# Editing a minibinder against transcription elongation factor GreA

The target is GreA from Ruthia magnifica subsp. Calyptogena magnifica.

Target sequence: MENIPMTVFGAKVLEAELLKLKNVSRPRIIENIVTARAHGDLKENAEYHAAKEEQGFIEGRIKEVESKLSRMQVIDVTKLNQDGRCVFGTTITLMNIEDDSETTYKIVGEDEADIILGKISCHSPIASALMGNEEGDEVTVKAPKGDIVYEVLSVEYI

Starting binder sequence: GKEERLEEIARKNFNPGDTRFLEEVGRSLLRRGGSEEDVEKAVKQIEKLWASKEQLEKVKAFLSVLFEDEPELQEKVVKELEKAIKKR

Here is the predicted structure of the unmutated complex.
């Protein structure tokens, strides 16, 4: 089974999520189920059925997080050979050659992706196209609007 | 159901990678609480990849179903996408 790449920060966040799920979310939903049973007939009790559905989600997430933690490979980008290549964990500034706009992305693991913060999954089309390229390279990303050509302005190991 | 409708919209309109991107955007918004600022940033990222009015209408259709259980977030996302479409 292949290891799942994860940033140092991402690993800490995922571990904290697991603790919250086990120590807060799971006990809370069990209490909610108990409360819902006290309010009436279980077959027609919307509160009970909603709580059971949430319980299933919580237990599923716990199992998923435990599986990821057991297989994760934590990559500390500050300890890599910093040769200017785009690799997992690097922060990359791109210029769109058509309109000269600049965008900065950090390549992260799938579970820690957050496009609003500029964290793109290593499996995303943009990250996949960037992998292995270095500062000064032109990289073409296929998008629904057509090919987008970027210049890699900088690669930071931060 | 909802999942079947999402799969149909995605199959008709998007490549699997594009669908994954939109799902990641949705997950980010749900995790963060979906403020107007976050929605604006998310739509700006979408506009980098989908340019035409027709393309953005397809994205709007998908995200409308994705957020149908979160009506406040759905409204914000639809409104912001409609602004982007109108600029086209």
């Amino acid at each position: 089974m292949e290891n799942i790449p994860m940033t140092v920060f991402g690993a800490k966040v995922l571990e904290a999520e697991l603790l919250k799920l086990k120590n807060v979310s799971r006990p809370r939903i069990i209490e909610n189920i108990v409360t819902a049973r006290a309010h009436g007939d279980l077959k027609e009790n919307a509160e009970y059925h909603a709580a059971k559905e949430e319980q299933g989600f919580i237990e599923g997430r716990i199992k998923e997080v435990e599986s990821k933690l057991s297989r994760m490979q934590v990559i500390d980008v500050t300890k890599l050979n910093q040769d200017g290549r785009c690799v997992f964990g690097t922060t990359i500034t791109l210029m769109n050659i058509e309109d000269d706009s600049e965008t900065t992305y950090k390549i992260v693991g799938e579970d820690e992706a957050d496009i609003i913060l500029g964290k793109i999954s290593c499996h995303s089309p943009i990250a996949s196209a960037l992998m292995g390229n270095e500062e000064g390279d032109e990289v073409t990303v296929k998008a629904p609007k057509g090919d987008i050509v970027y210049e890699v302005l900088s690669v930071e190991y931060i | 159901g909802k999942e079947e409708r999402l799969e149909e919209i995605a199959r008709k309109n998007f490549n699997p990678g594009d669908t994954r991107f939109l799902e990641e955007v949705g997950r980010s918004l749900l995790r963060r609480g979906g403020s107007e600022e976050d929605v604006e940033k998310a739509v700006k990222q979408i506009e980098k990849l989908w340019a035409s009015k027709e393309q953005l209408e397809k994205v709007k259709a998908f995200l409308s179903v994705l957020f149908e259980d979160e009506p406040e977030l759905q409204e914000k996302v639809v409104k912001e996408l409609e602004k982007a479409i109108k600029k086209r």

All structures and binding outcomes here are computed, not measured.

## 1. Positions 17 and 31

p.Gly17Glu with p.Arg31Lys: keep or toss?

Toss; predicted binding is far worse. In the starting binder's second helix, Arg31 hydrogen-bonds to the backbone of target Ala113, while Gly17 has no lasting contact. The variant cannot be placed reliably on GreA, so contacts cannot show which edit is responsible.

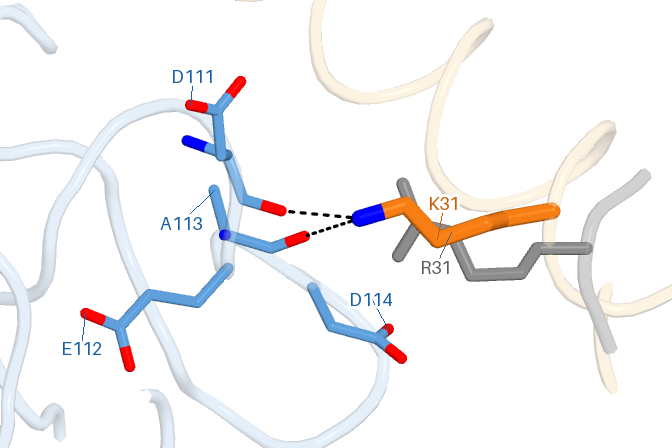
p.Arg31Lys near target Asp111 to Asp114, with the old side chain gray, the new one orange and target residues blue. These views use one predicted model apiece and draw its polar contacts as dashes; the description keeps to bonds found in a majority of the models.

## 2. Positions 20, 31 and 50

Do p.Arg20Tyr, p.Arg31Lys and p.Trp50Phe make the binder less effective?

Yes, it is predicted to be less effective. Where Arg20 only grazes GreA, Tyr20 hydrogen-bonds to target Glu110 and Ser121. Binder Lys31 keeps the bond to target Ala113, and Phe50 replaces tryptophan against target Pro144. Binder Gln45, however, loses its hydrogen bond to target Tyr105, which may offset the gains.

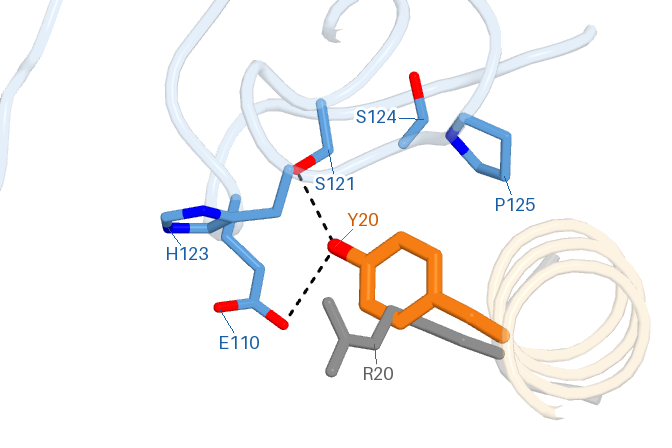
p.Arg20Tyr beside target Glu110, Ser121, His123 and Ser124.

## 3. Positions 24 and 29

How is binding affected by p.Glu24Asn and p.Leu29Trp?

Very negatively, in the prediction. Asn24 removes a negative charge near target Glu110, which seems harmless, but Trp29 puts a bulky ring where leucine rests against target Ile116. Crowding is a plausible cause, though there is no trustworthy bound arrangement to confirm it.

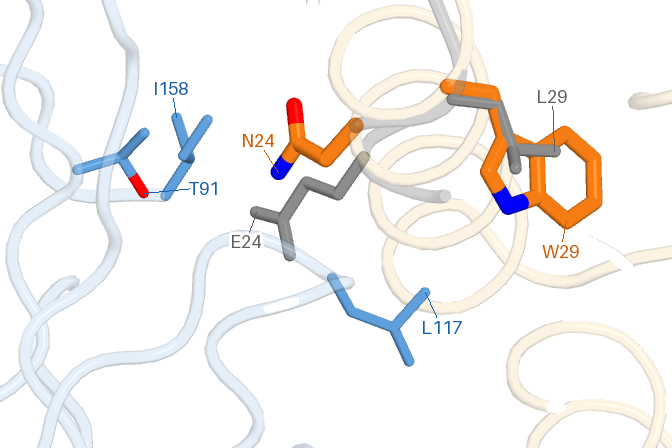
p.Glu24Asn and p.Leu29Trp, with the old binder superimposed, near target Thr91, Leu117 and Ile158.

## 4. Positions 49 and 50

If we introduce p.Leu49Phe and p.Trp50Phe, should the binder improve?

No, expect no meaningful change. Phe49 keeps leucine's contact with target Ala143 and also reaches Ile126 and Ile148, while binder Phe50 stays against target Pro144. Elsewhere, binder Asp38 leaves target Ile116. The added hydrophobic contact brings no net benefit here, and the starting design remains the current lead.

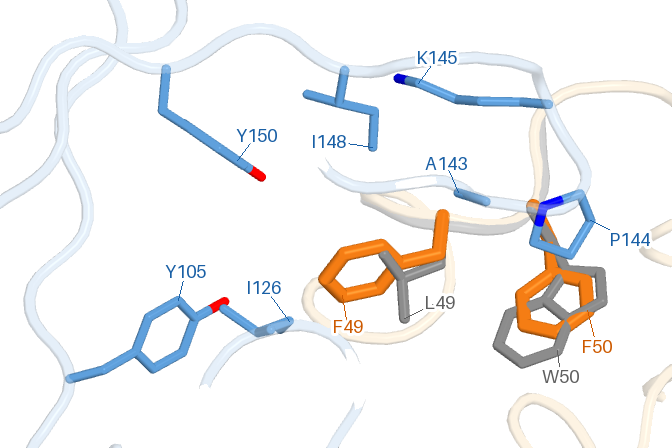
p.Leu49Phe and p.Trp50Phe among target Ile126, Ala143, Pro144 and Ile148.

## 5. Positions 28 and 48

Is binding lower or higher after p.Ser28Tyr and p.Lys48Met?

Much lower, as modelled, with no dependable placement on GreA. In the current lead, Ser28 hydrogen-bonds to target Asp114, and Lys48 to target Thr103. Tyrosine may be too large for serine's spot, and methionine lacks lysine's amino group; either could matter.

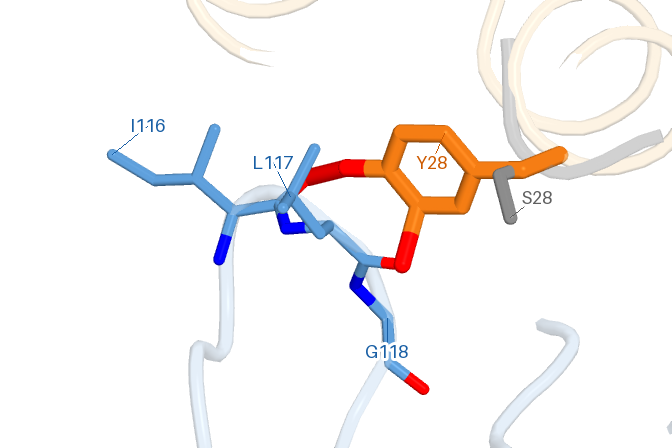
p.Ser28Tyr, with the old binder superimposed, near target Ile116, Leu117 and Gly118.

## 6. Positions 20, 45 and 67

p.Arg20Tyr, p.Gln45Glu and p.Phe67Val: keep or toss?

Keep; predicted binding improves slightly, making this the current lead. Tyr20 lies against target Glu110 and hydrogen-bonds to Ser121. In the binder's third helix, Glu45 retains glutamine's bond to target Tyr105 and contact with Ile115, and now also presses against that tyrosine. Binder position 67, in the fourth helix, has no lasting target contact before or after. No single edit can take the credit.

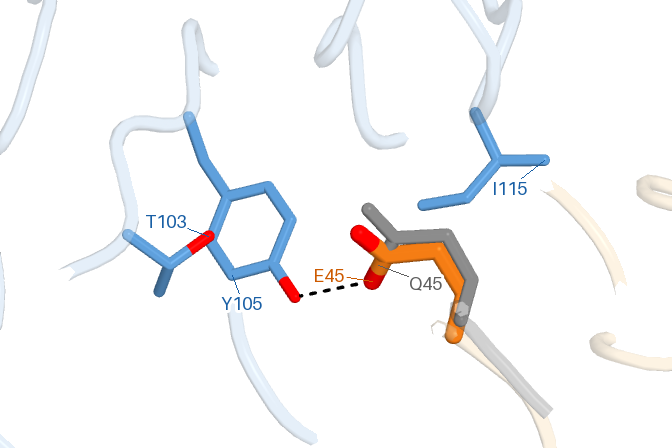
p.Gln45Glu beside target Thr103, Tyr105 and Ile115.

## 7. Positions 31 and 61

Do p.Arg31Lys and p.Ala61Leu make the binder less effective?

No; it is predicted to be about equally effective, and neither edit is kept. Lys31 makes arginine's hydrogen bond to the backbone of target Ala113, suggesting that either long, positive donor can serve. Binder position 61, in the fourth helix, stays out of the interface.

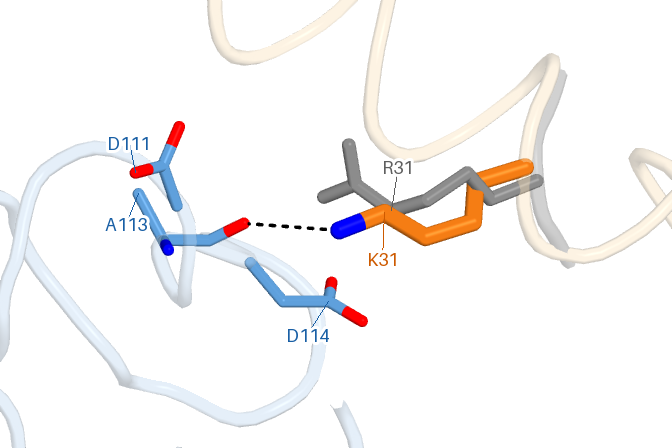
p.Arg31Lys beside target Asp111, Ala113 and Asp114.

## 8. Positions 20, 45 and 48

How is binding affected by p.Tyr20Arg, p.Glu45Gln and p.Lys48Ile?

Negatively, as computed. Arg20 trades tyrosine's packing and bond to target Ser121 for a salt bridge with Glu110. Binder Gln45 preserves glutamate's contacts. Ile48 keeps a backbone bond to target Lys145, but its hydrocarbon side chain cannot make lysine's bonds to target Thr103 and Tyr105. The losses at positions 20 and 48 are the likelier causes.

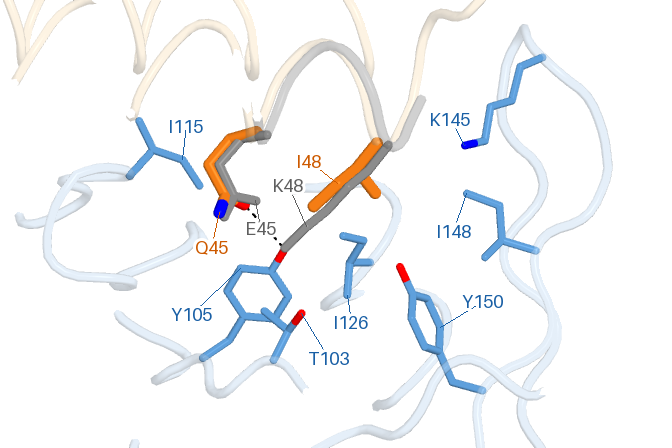
p.Lys48Ile and p.Glu45Gln near target Thr103, Tyr105, Ile115 and Lys145.

## 9. Positions 49 and 51

If we introduce p.Leu49Asp and p.Ala51Gln, should the binder improve?

No, expect a steep decline. In the current lead, Leu49 sits against target Ala143, and Ala51 against target Lys145. The variant finds no convincing bound position. Burying aspartate's charge on a hydrophobic patch is probably costly, although Gln51 may contribute.

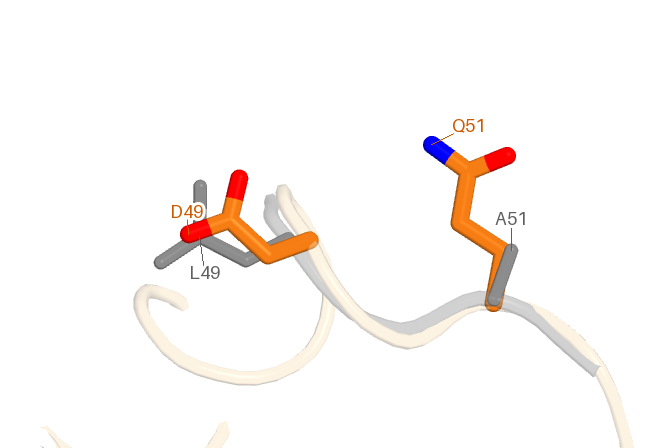
p.Leu49Asp and p.Ala51Gln, with the old binder superimposed.

## 10. Positions 50 and 51

Is binding lower or higher after p.Trp50Phe and p.Ala51Gly?

Higher, by prediction, and this variant becomes the current lead. In the loop after the binder's third helix, Phe50 still covers target Pro144, while Gly51 gives up most of alanine's contact with target Lys145. Binder Glu47 gains a backbone hydrogen bond to that lysine. A smaller ring and a flexible glycine may let the loop settle better, but their effects are not separated.

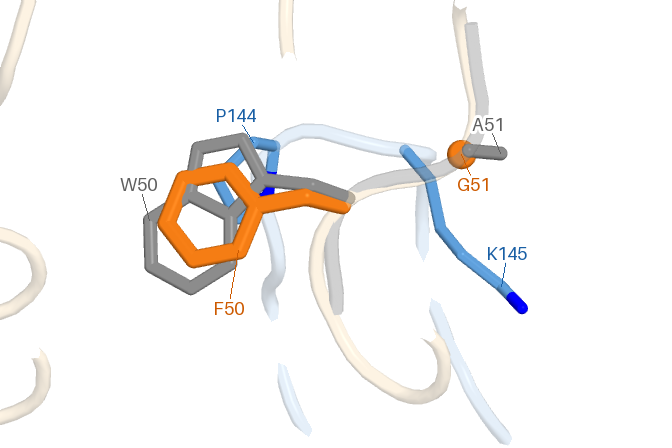
p.Trp50Phe and p.Ala51Gly beside target Pro144 and Lys145.

## 11. Positions 18 and 24

p.Asp18Leu with p.Glu24Tyr: keep or toss?

Toss; modelled binding worsens. Leu18 touches target Pro144 as aspartate does. Tyr24 spreads over target Ala113, Ile115, Ile120 and Ser121, where glutamate hardly reaches the surface. Meanwhile, binder Tyr20 loses target Glu110 and binder Leu29 loses target Ile116, so the new ring may gain contact at its neighbours' expense.

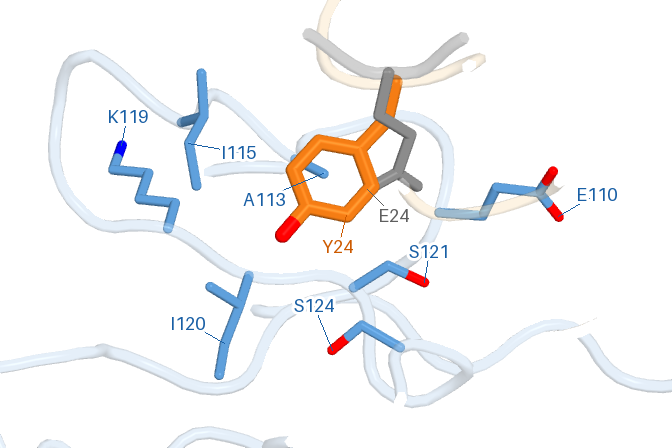
p.Glu24Tyr among target Ala113, Ile115, Ile120 and Ser121.

## 12. Positions 17, 31 and 62

Do p.Gly17Glu, p.Arg31Lys and p.Phe62Tyr make the binder less effective?

Probably so, according to the prediction, and they are dropped. Glu17 leans on target Pro125, which glycine only brushes. Lys31 keeps the bond to target Ala113, and binder position 62 stays out of the interface. Binder Tyr20 loses its hold on target Glu110, perhaps disturbed by the new glutamate nearby.

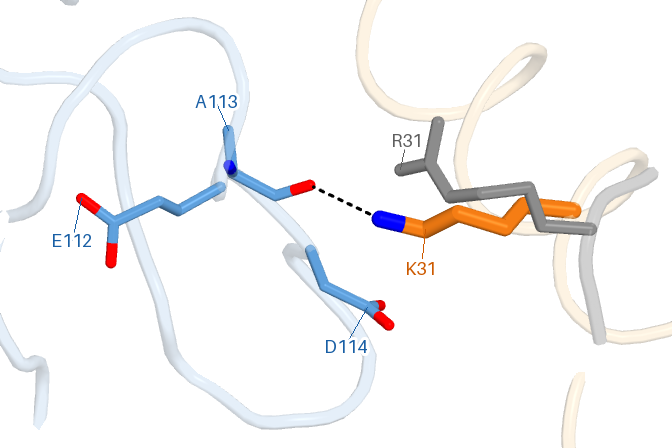
p.Arg31Lys beside target Glu112, Ala113 and Asp114.

## 13. Positions 20 and 32

How is binding affected by p.Tyr20Arg and p.Arg32Asn?

It isn't, really, in the prediction, so the current lead stands. Arg20 forms a salt bridge with target Glu110 but lacks tyrosine's contacts with Ser121 and His123. Binder Asn32 swaps a salt bridge with target Asp114 for a hydrogen bond and no longer reaches Ile116 or Leu117. New hydrogen bonds from binder Ser28 to target Asp114 and the Ile116 backbone may compensate.

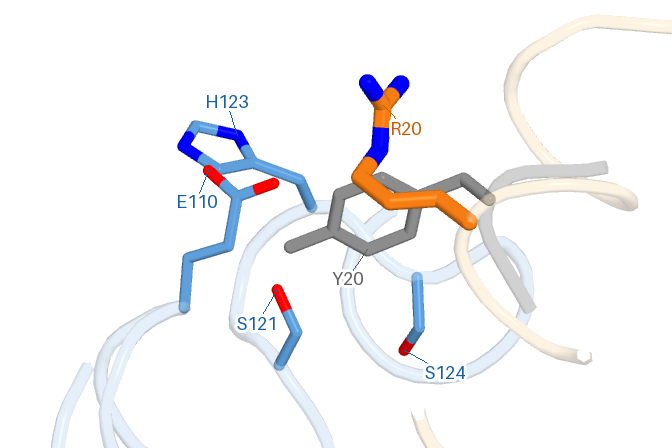
p.Tyr20Arg beside target Glu110, Ser121, His123 and Ser124.

## 14. Position 48

If we introduce p.Lys48Leu, should the binder improve?

No, expect a large decline. Lys48 hydrogen-bonds to target Thr103 and Tyr105, whereas leucine manages only a backbone bond to target Lys145. Binder Glu47 loses its own bond to that residue, and binder Tyr20 loses target Glu110. This lone edit suggests that the hydroxyl groups on the target's strand need a polar partner at position 48.

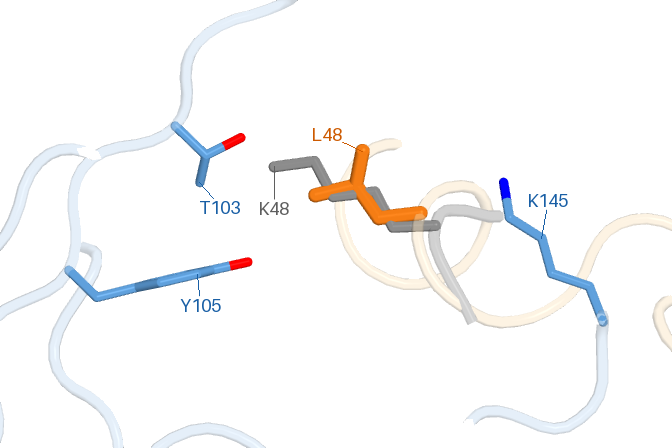
p.Lys48Leu beside target Thr103, Tyr105 and Lys145.

## 15. Position 49

Is binding lower or higher after p.Leu49Phe?

Higher, as computed, and the edit joins the current lead. Phe49 preserves the contact with target Ala143 and the backbone-to-backbone bond with Lys145, while extending to Ile148. The larger ring probably fills this hydrophobic patch better. Variant 4 shows no gain from the same edit in a different background, a difference the contacts do not clearly explain.

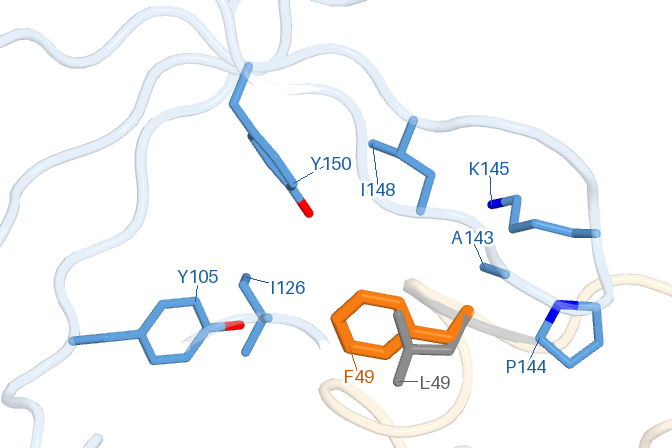
p.Leu49Phe among target Ile126, Ala143, Lys145 and Ile148.

## 16. Position 20

p.Tyr20Arg on its own: keep or toss?

Toss; predicted binding worsens. Tyr20 hydrogen-bonds to target Glu110 and Ser121 and rests against His123 and Ser124; arginine engages only Glu110, with a salt bridge. Binder Arg31 and Arg32 also lose their respective links to target Ala113 and Asp114. A ring tipped with a hydroxyl seems to suit this site better than a positive charge, though variants 2 and 13 suggest that other edits can mask the advantage.

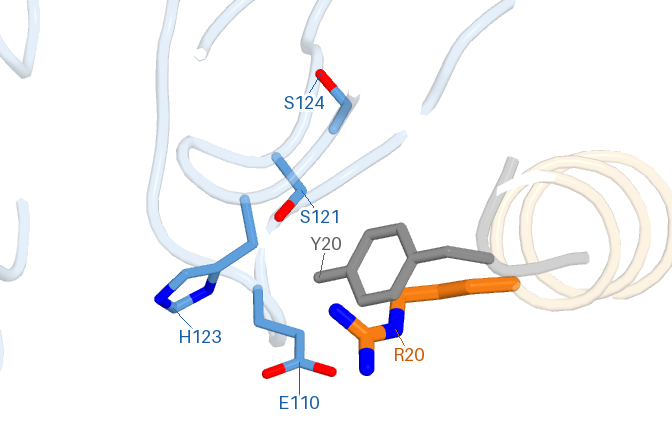
p.Tyr20Arg near target Glu110, Ser121, His123 and Ser124.

## 17. Positions 21, 45 and 48

Do p.Phe21Tyr, p.Glu45Gln and p.Lys48Ile make the binder less effective?

Yes, far less effective in the prediction, which leaves its placement uncertain. Ile48 cannot supply lysine's bond to target Thr103, making it a likely contributor. Tyr21 adds a hydroxyl to a ring that skims the target's hydrophobic Ile115, while Gln45 could in principle still bond to target Tyr105.

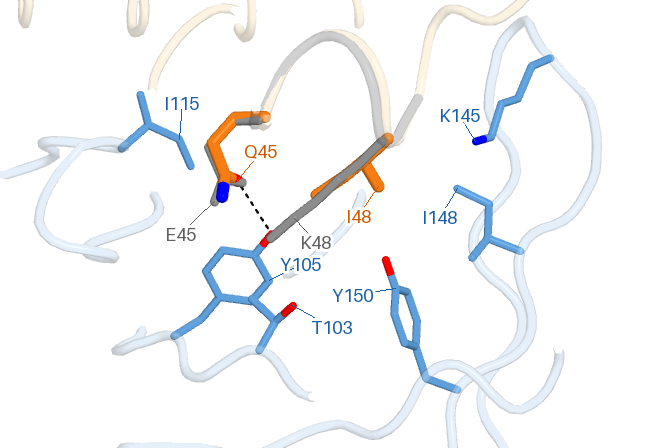
p.Lys48Ile and p.Glu45Gln near target Thr103, Tyr105, Ile115 and Lys145.

## What GreA wants from a binder

Variant 15 is the best overall, with far better predicted binding than the start. It carries p.Arg20Tyr, p.Gln45Glu, p.Leu49Phe, p.Trp50Phe, p.Ala51Gly and p.Phe67Val.

Final binder sequence: GKEERLEEIARKNFNPGDTYFLEEVGRSLLRRGGSEEDVEKAVKEIEKFFGSKEQLEKVKAFLSVLVEDEPELQEKVVKELEKAIKKR

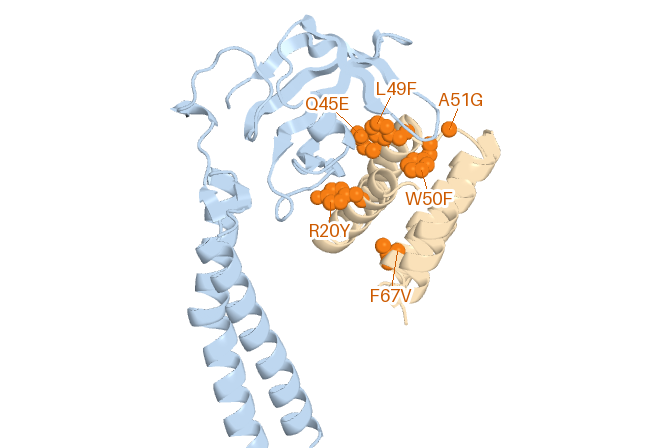
The final complex, with the target pale blue, the binder pale orange and side chains that differ from the start as orange spheres.

On the binder's second helix, the predictions favor Tyr20, which combines packing with hydrogen bonds to target Glu110 and Ser121. The binder's aliphatic Val25 and Leu29 cover target Ile115 and Ile116, while its small Ser28 and positive Arg31 and Arg32 hold the target loop around Ala113 and Asp114.

On the third helix and following loop, they favor a hydrogen-bond acceptor at 45 for target Tyr105, lysine at 48 for target Thr103, and phenylalanine at 49 for target Ala143 and Ile148. Binder Phe50, against target Pro144, is favored together with Gly51.

The predictions argue most clearly against a hydrophobic residue at binder position 48. On the weaker evidence of combined edits, they also disfavor acidic residues at 49 and probably 17, and bulky rings at 24, 28 and 29.